Engineer: A lone histidine sits in a loop at our site on the hydrogenase maturation protease from Acidihalobacter. The starting design is a helical minibinder of 63 residues.

The target sequence is: MTRLAILGIGSPFGGDRIAWILVERLRRSRFAPAHDVIVETLDRPGPALLERLQCVERAILVDAVAGGCEPAAWYAEDTFARFASPLSGHAIGLAETLDLGRALGDLPALELLGLRLRADGTADPHACTAGLRLLIRRLRSLSR

The starting binder is: NKKKKRLKKKIKRLNKFLKKFKKYLEELIKSGDNSKETKRNIEDLKEVIKIIETKIEKLKKML

Folding the sequences together gives this model.
């Protein structure tokens, strides 16, 4: 059983890489997670995400959002669906995948960290720094 | 009883997903698109359909 998974969801293209950049910075930071914590990047996994969430107590999903009021923010699941980045090449998006997971009864506790894209699809220049600050603050809270 | 009613609702919801995903799969196959992305989506849909079907069968056995 994995206590926590931190999953950066994105692709190698343009601003869609921003969650990977954040997760890579976390991985290289002095904030080293315990052995029962997974920190990974995922190339737009589609419905296969549900298998990755098996035997996980809590997951923090980091993903790009198209819009929003802040460079980075925590999103409720229903609000996240409104701002979710469209998936390139996938018929089933992240929001629909999570809906399926709820219907299967297989989802862990979920927290959704959204990183803002500009209208042109590039990442907000403050998104990674703001997102990392939010994430580290949350991780300190969870370790207490 | 309440347990059977909850199971039937869950099966009904999963069948709605199953119908939708089978439609997506059919459309992708009919498109004839051989891109890596479409092949990936076809395989993903096949896998998720199997997961849903397995879950539905498990739930039906509990009725």
């Amino acid at each position: 059983m994995t206590r926590l998974a931190i999953l950066g969801i994105g692709s190698p293209f343009g601003g869609d890489r921003i969650a990977w950049i954040l997760v890579e910075r976390l991985r290289r930071s002095r904030f080293a997670p315990a052995h029962d914590v997974i920190v990974e990047t995922l190339d737009r996994p589609g419905p296969a995400l549900l298998e990755r969430l098996q035997c996980v107590e809590r997951a923090i999903l980091v993903d790009a959002v198209a819009g929003g009021c802040e460079p980075a923010a925590w999103y409720a699941e229903d609000t996240f669906a409104r701002f979710a980045s469209p998936l390139s090449g996938h018929a089933i998006g992240l929001a629909e995948t999570l809906d399926l997971g709820r219907a299967l009864g297989d989802l862990p506790a979920l927290e959704l960290l959204g990183l803002r894209l500009r209208a042109d699809g590039t990442a907000d220049p403050h998104a990674c720094t703001a997102g990392l600050r939010l994430l580290i603050r949350r991780l300190r809270s969870l370790s207490r | 009883n309440k347990k059977k009613k909850r199971l039937k609702k869950k099966i009904k919801r999963l069948n709605k997903f199953l119908k939708k995903f089978k439609k997506y799969l059919e459309e992708l196959i009919k498109s004839g698109d051989n891109s890596k992305e479409t092949k990936r989506n076809i395989e993903d849909l096949k896998e998720v359909i199997k997961i849903i079907e397995t879950k539905i069968e498990k739930l039906k056995k509990m009725l």

Analyst: Every structure and binding outcome here is computed, not measured. Each round tests a substitution against the baseline, the best design so far, and only improvements carry forward.

Engineer: Is the variant with E to Y at binder position 37 predicted to be the better binder?

Analyst: No, predicted comparable, so the baseline stays. E37, on the binder's second helix, has no steady target contact, and tyrosine only grazes target F13, probably too lightly to matter.

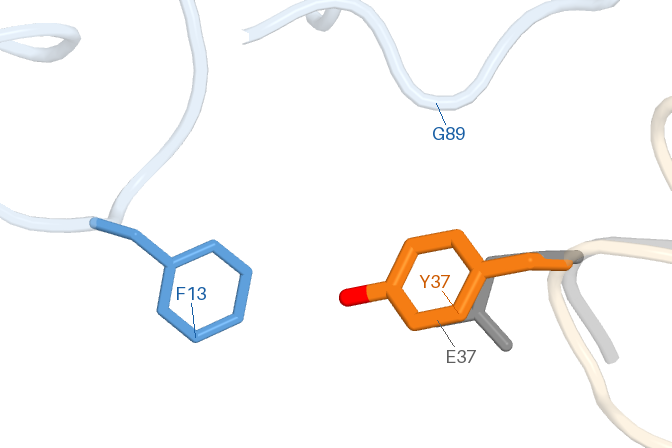
E to Y at position 37, with the old side chain gray, the new one orange, and target F13 and G89 blue. Throughout, dashed lines are the polar contacts of just the one model drawn; the text follows the consensus of the predictions, so the two can differ.

Engineer: For F to N at position 21, which way does binding move?

Analyst: Sharply downward, by prediction. F21, on the first helix, rests against target I92 and L100, whereas the asparagine variant finds no reliable pose. A small polar amide is presumably poor cover for those hydrophobic side chains.

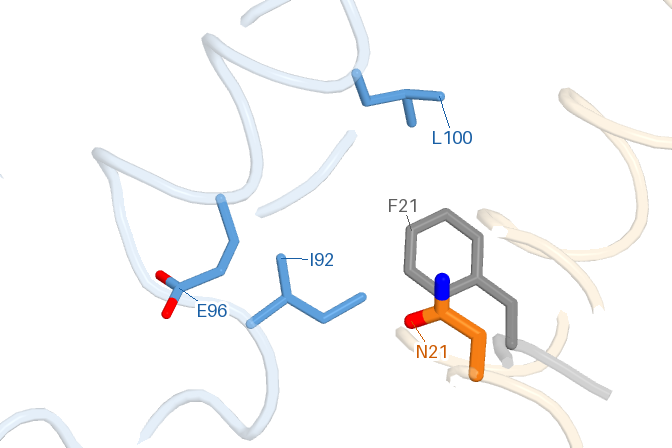
F to N at position 21, with target I92, E96 and L100.

Engineer: How would you describe the impact of L to Y at position 14?

Analyst: Strongly negative, the predictions say. L14, on the first helix, nestles against target A103 and L104. With tyrosine the binder's placement becomes uncertain, which suggests that a large ring with a polar tip fits badly here.

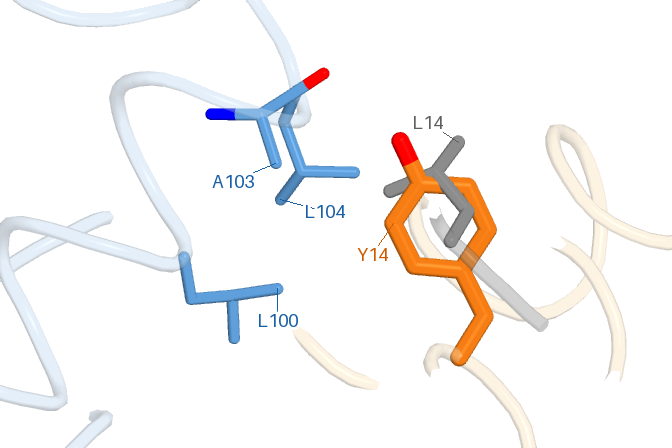
L to Y at position 14, with target L100, A103 and L104.

Engineer: Is L to V at position 45 expected to bind better?

Analyst: No, predicted worse. Both side chains meet target I92 from the second helix, so the contacts alone don't explain it. The shorter valine may fill the space less well, and its branching is less suited to a helix.

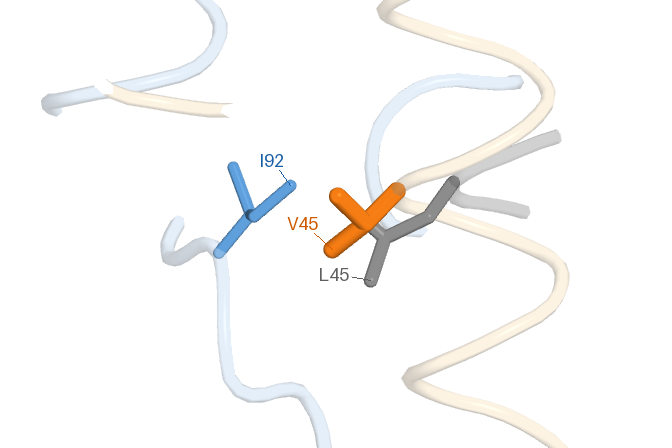
L to V at position 45, with target I92.

Engineer: Which direction does binding take with F to N at position 17?

Analyst: Downward, with a large predicted loss. From the first helix, F17 lies across target D99, L100 and A103. Asparagine leaves no dependable pose, probably because it cannot supply a broad nonpolar surface against that target helix.

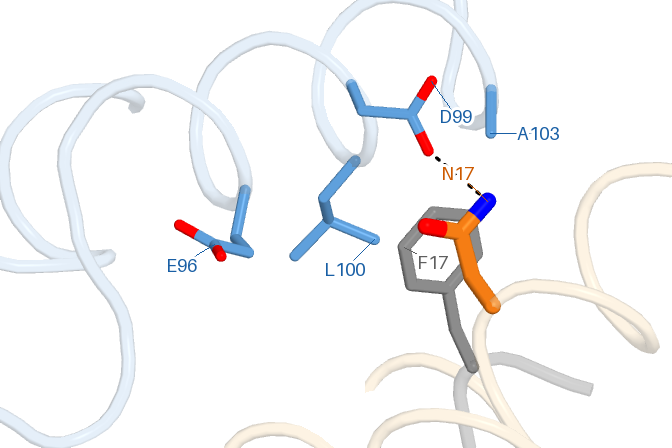
F to N at position 17, with target E96, D99, L100 and A103.

Engineer: What is the impact of K to M at position 10?

Analyst: Negligible, as modelled. K10, on the first helix, skims target A103 and L104, and methionine only brushes A103. Binder K55 gains a hydrogen bond to the backbone of target L104, without evident benefit.

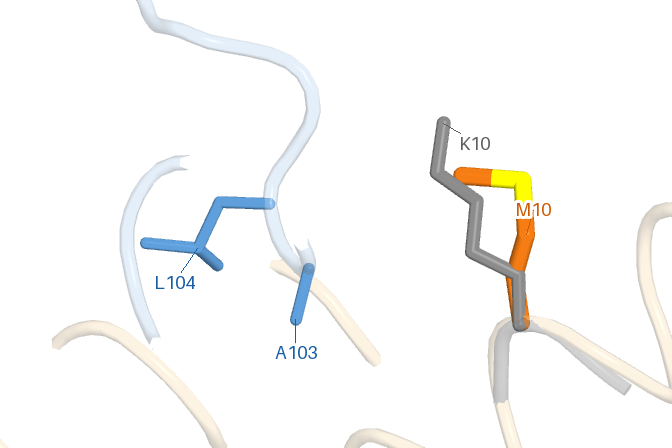
K to M at position 10, with target A103 and L104.

Engineer: Does D to M at position 44 make a better predicted binder?

Analyst: No, a worse one is expected. Aspartate and methionine both sit against target P47 from the second helix, leaving the cause unclear. Perhaps the longer side chain is awkward beside the neighbouring target loops.

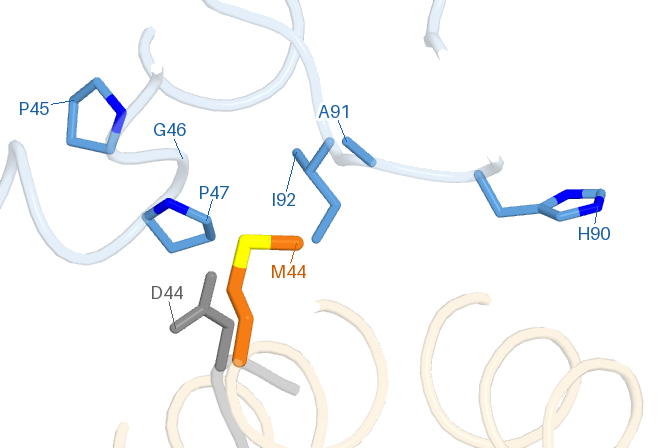
D to M at position 44, with target P45, G46, P47, H90, A91 and I92.

Engineer: For K to Q at position 10, what is the direction of any change?

Analyst: Upward: predicted binding improves, and this becomes the baseline. Where lysine makes only glancing contact, glutamine forms a hydrogen bond to the backbone of target A103. Its amide plausibly suits the end of that target helix, where backbone carbonyls often lack partners.

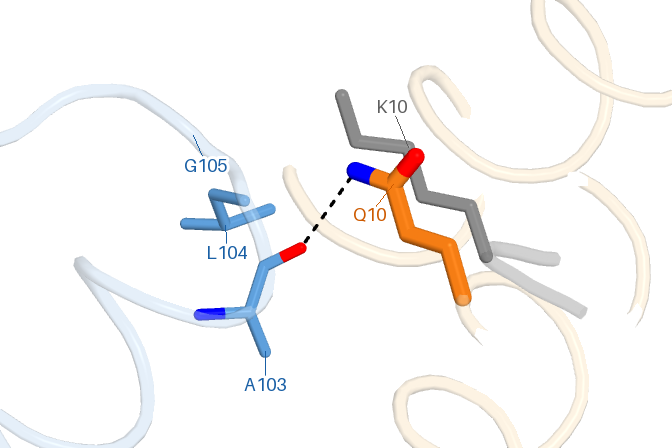
K to Q at position 10, with target A103, L104 and G105.

Engineer: How does L to A at position 14 affect binding?

Analyst: Negatively, by prediction. Leucine's packing against target A103 and L104 dwindles to a light touch on L104, which also loses contact with binder I51. Binder Q10 shifts its hydrogen bond to target L104, and binder K55 gains a salt bridge with target D106, but these apparently cannot replace the packing. Alanine seems too small here and tyrosine too large.

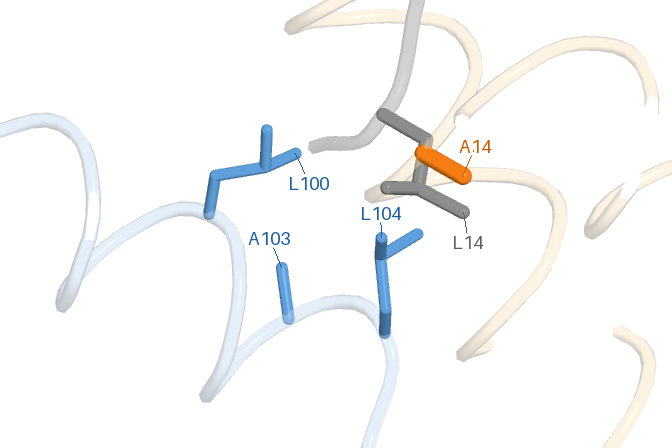
L to A at position 14, with target L100, A103 and L104.

Engineer: Is the variant with F to P at position 17 predicted to bind better?

Analyst: No, predicted far worse. The contacts with target D99, L100 and A103 disappear and the pose shifts, so target H90 meets binder Y24, E27 and L28 instead of R40 and N41. Besides removing the aromatic ring, proline probably distorts the first helix.

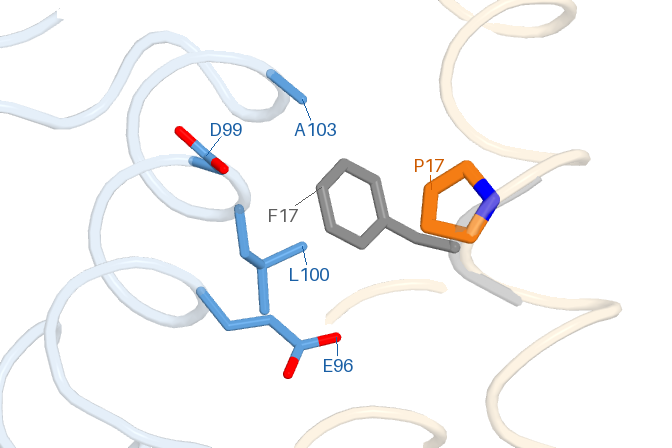
F to P at position 17, with target E96, D99, L100 and A103.

Engineer: Which way does E to L at position 47 move binding?

Analyst: Upward in the predictions, so leucine joins Q10 in the baseline. On the second helix, binder E47 puts a negative charge near target E51, whereas leucine packs against target A48 and E51. That likely trades repulsion for useful contact. Binder Q10 also gains a hydrogen bond to the backbone of target L104, and binder K55 pairs with target D106.

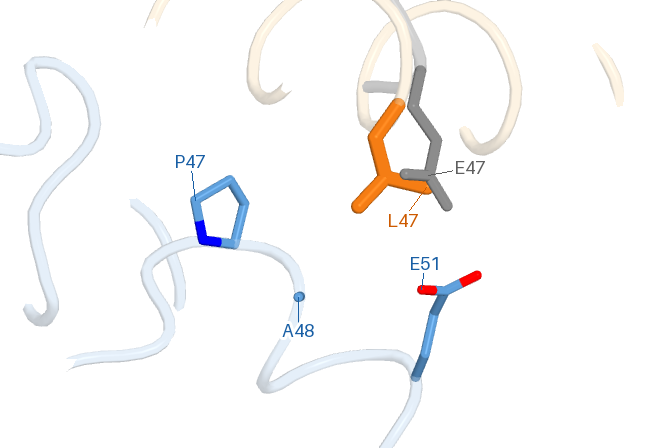
E to L at position 47, with target P47, A48 and E51.

Engineer: How would you describe the effect of V to A at position 48?

Analyst: Positive, as computed, and the baseline takes it on. Valine, on the second helix, touches target P47, I92 and L100, while alanine keeps only P47. Meanwhile binder Y24 and L28 settle against the loop histidine, target H90, and binder E27 hydrogen bonds to it, although binder R13 loses a salt bridge with target D99. The smaller side chain may let the binder seat itself more favorably.

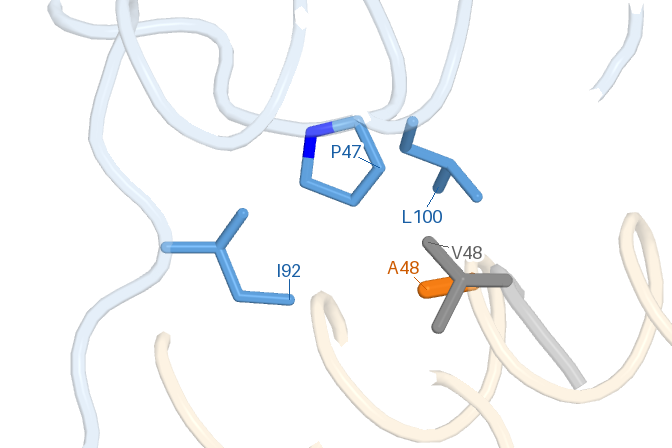
V to A at position 48, with target P47, I92 and L100.

Engineer: Is D to S at position 44 expected to improve the binder?

Analyst: No, predicted comparable, so aspartate stays. Serine keeps the contact with target P47. Taken with the methionine round, this suggests that compactness matters more here than charge.

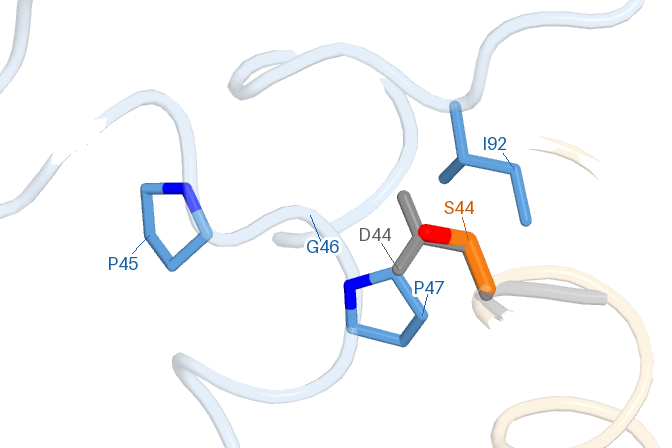
D to S at position 44, with target P45, G46, P47 and I92.

Engineer: For F to Y at position 21, where does binding go?

Analyst: No directional change is predicted. Both rings lie against target I92 and E96, and tyrosine adds a hydrogen bond to E96. The ring seems to do the work, while the new bond may merely replace bonds to water.

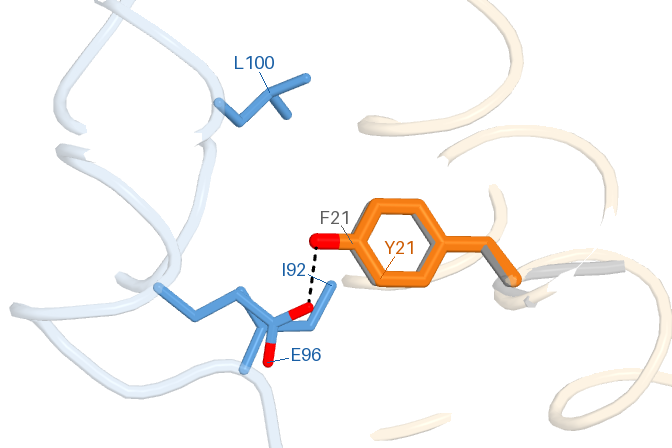
F to Y at position 21, with target I92, E96 and L100.

Engineer: What impact does A to D at position 48 have?

Analyst: A strongly negative one, by prediction. Alanine sits against target P47, but the aspartate variant cannot be placed with confidence. Burying a charge near target P47, I92 and L100 would likely be costly.

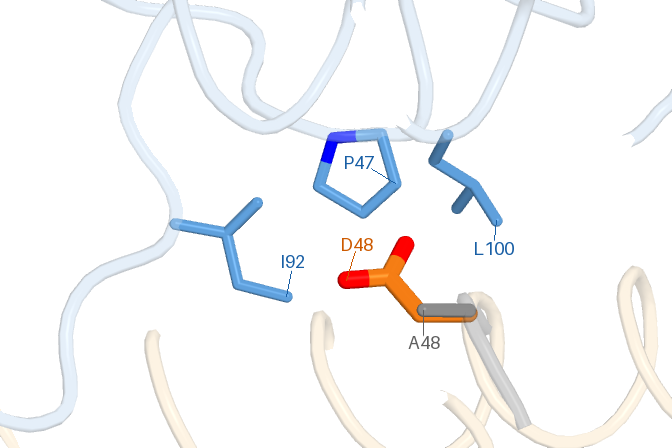
A to D at position 48, laid onto the earlier design's pose, with target P47, I92 and L100.

Engineer: Is A to F at position 48 predicted to give the better binder?

Analyst: No, predicted worse. The ring keeps target P47 and also reaches G46, L50, I92 and L100. However, binder L47 loses target A48 and E51, and binder K55 loses its salt bridge with target D106. The bulk probably props neighbouring residues away, so added local contact comes at a wider cost.

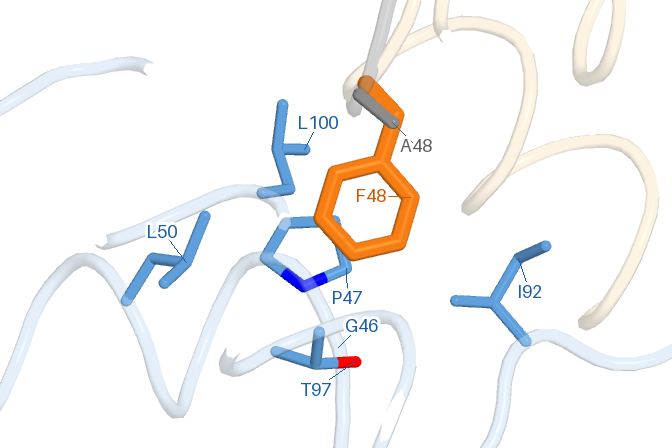
A to F at position 48, with target G46, P47, L50, I92, T97 and L100.

Engineer: In which direction does K to A at position 19 shift binding?

Analyst: Neither, as modelled. Although this position is on the first helix, neither residue makes steady contact with the target, which presumably explains the indifference.

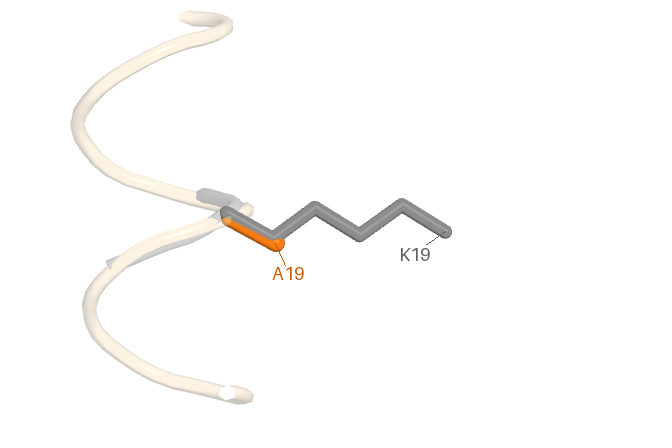
K to A at position 19, with no target residue close enough to draw.

Engineer: How would you rate the impact of K to D at position 20?

Analyst: Negligible, the predictions suggest. K20, on the first helix, forms a salt bridge with target E96. Aspartate has no lasting contact, and binder F21 also parts from E96. That bridge appears dispensable, perhaps because water competes for both charges.

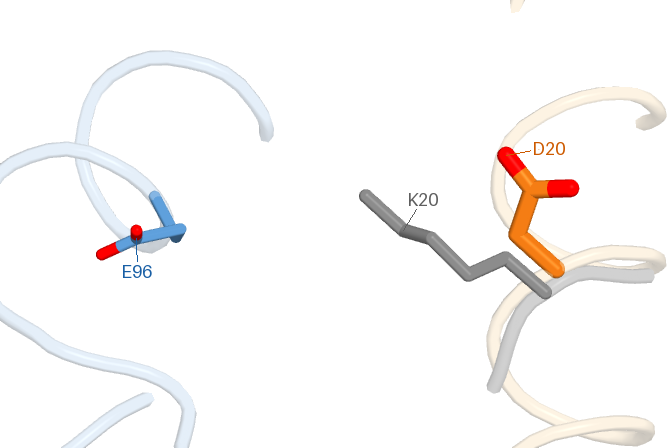
K to D at position 20, with target E96.

Engineer: Is F to M at position 17 expected to bind better?

Analyst: No, predicted comparable. Methionine keeps target D99 and L100 but gives up A103. Binder R13 gains a salt bridge with target D99, while binder K20 and F21 lose target E96, and binder L47 loses target E51. Given the asparagine and proline rounds, position 17 seems to need a sizeable hydrophobic residue suited to a helix, though not necessarily an aromatic one.

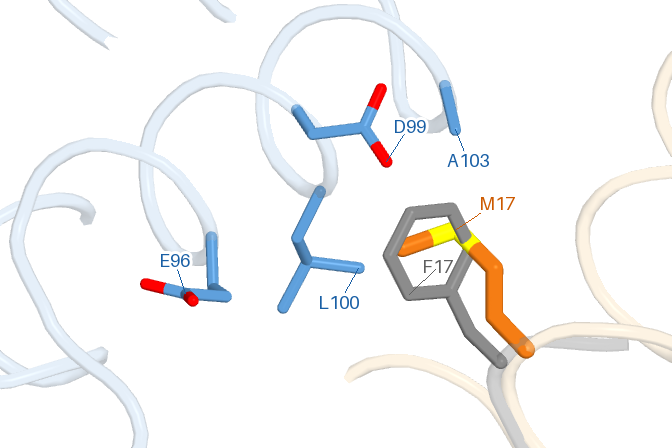
F to M at position 17, with target E96, D99, L100 and A103.

Engineer: Which design comes out best overall?

Analyst: The one carrying K to Q at position 10, E to L at position 47 and V to A at position 48. It is predicted to bind far better than the start, with a confidently modelled interface.

Its sequence is: NKKKKRLKKQIKRLNKFLKKFKKYLEELIKSGDNSKETKRNIEDLKLAIKIIETKIEKLKKML

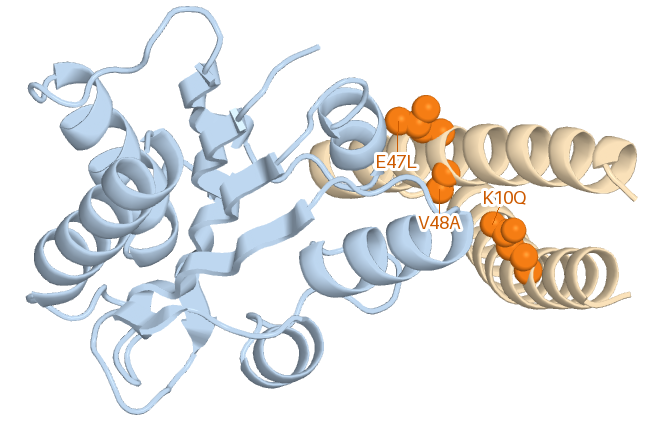
The whole final complex, with the target pale blue, the binder pale orange, and the side chains that differ from the start as orange spheres.

Engineer: What does this target want from a binder?

Analyst: The predictions favor a hydrophobic face fitted to target P47, I92, L100, A103 and L104. On the binder's first helix, that means leucine at 14, phenylalanine or methionine at 17, and an aromatic ring at 21. On the second, it means leucine over valine at 45, a compact residue at 44 and alanine at 48. Binder I51 and I52 complete that face, though no round varies them.

Around the edge, they favor glutamine at binder position 10, bonding to the backbone of target A103 and L104, and leucine at 47 beside target E51. The best model also engages target H90 through binder Y24, E27 and L28, and target D106 through binder K55, but their separate contributions are untested. Binder positions 19, 20 and 37 tolerate the substitutions tried.

In the binder, the predictions argue against asparagine at 17 or 21, proline at 17, a much larger or smaller residue at 14, methionine at 44, negative charge at 47 or 48, and bulk at 48.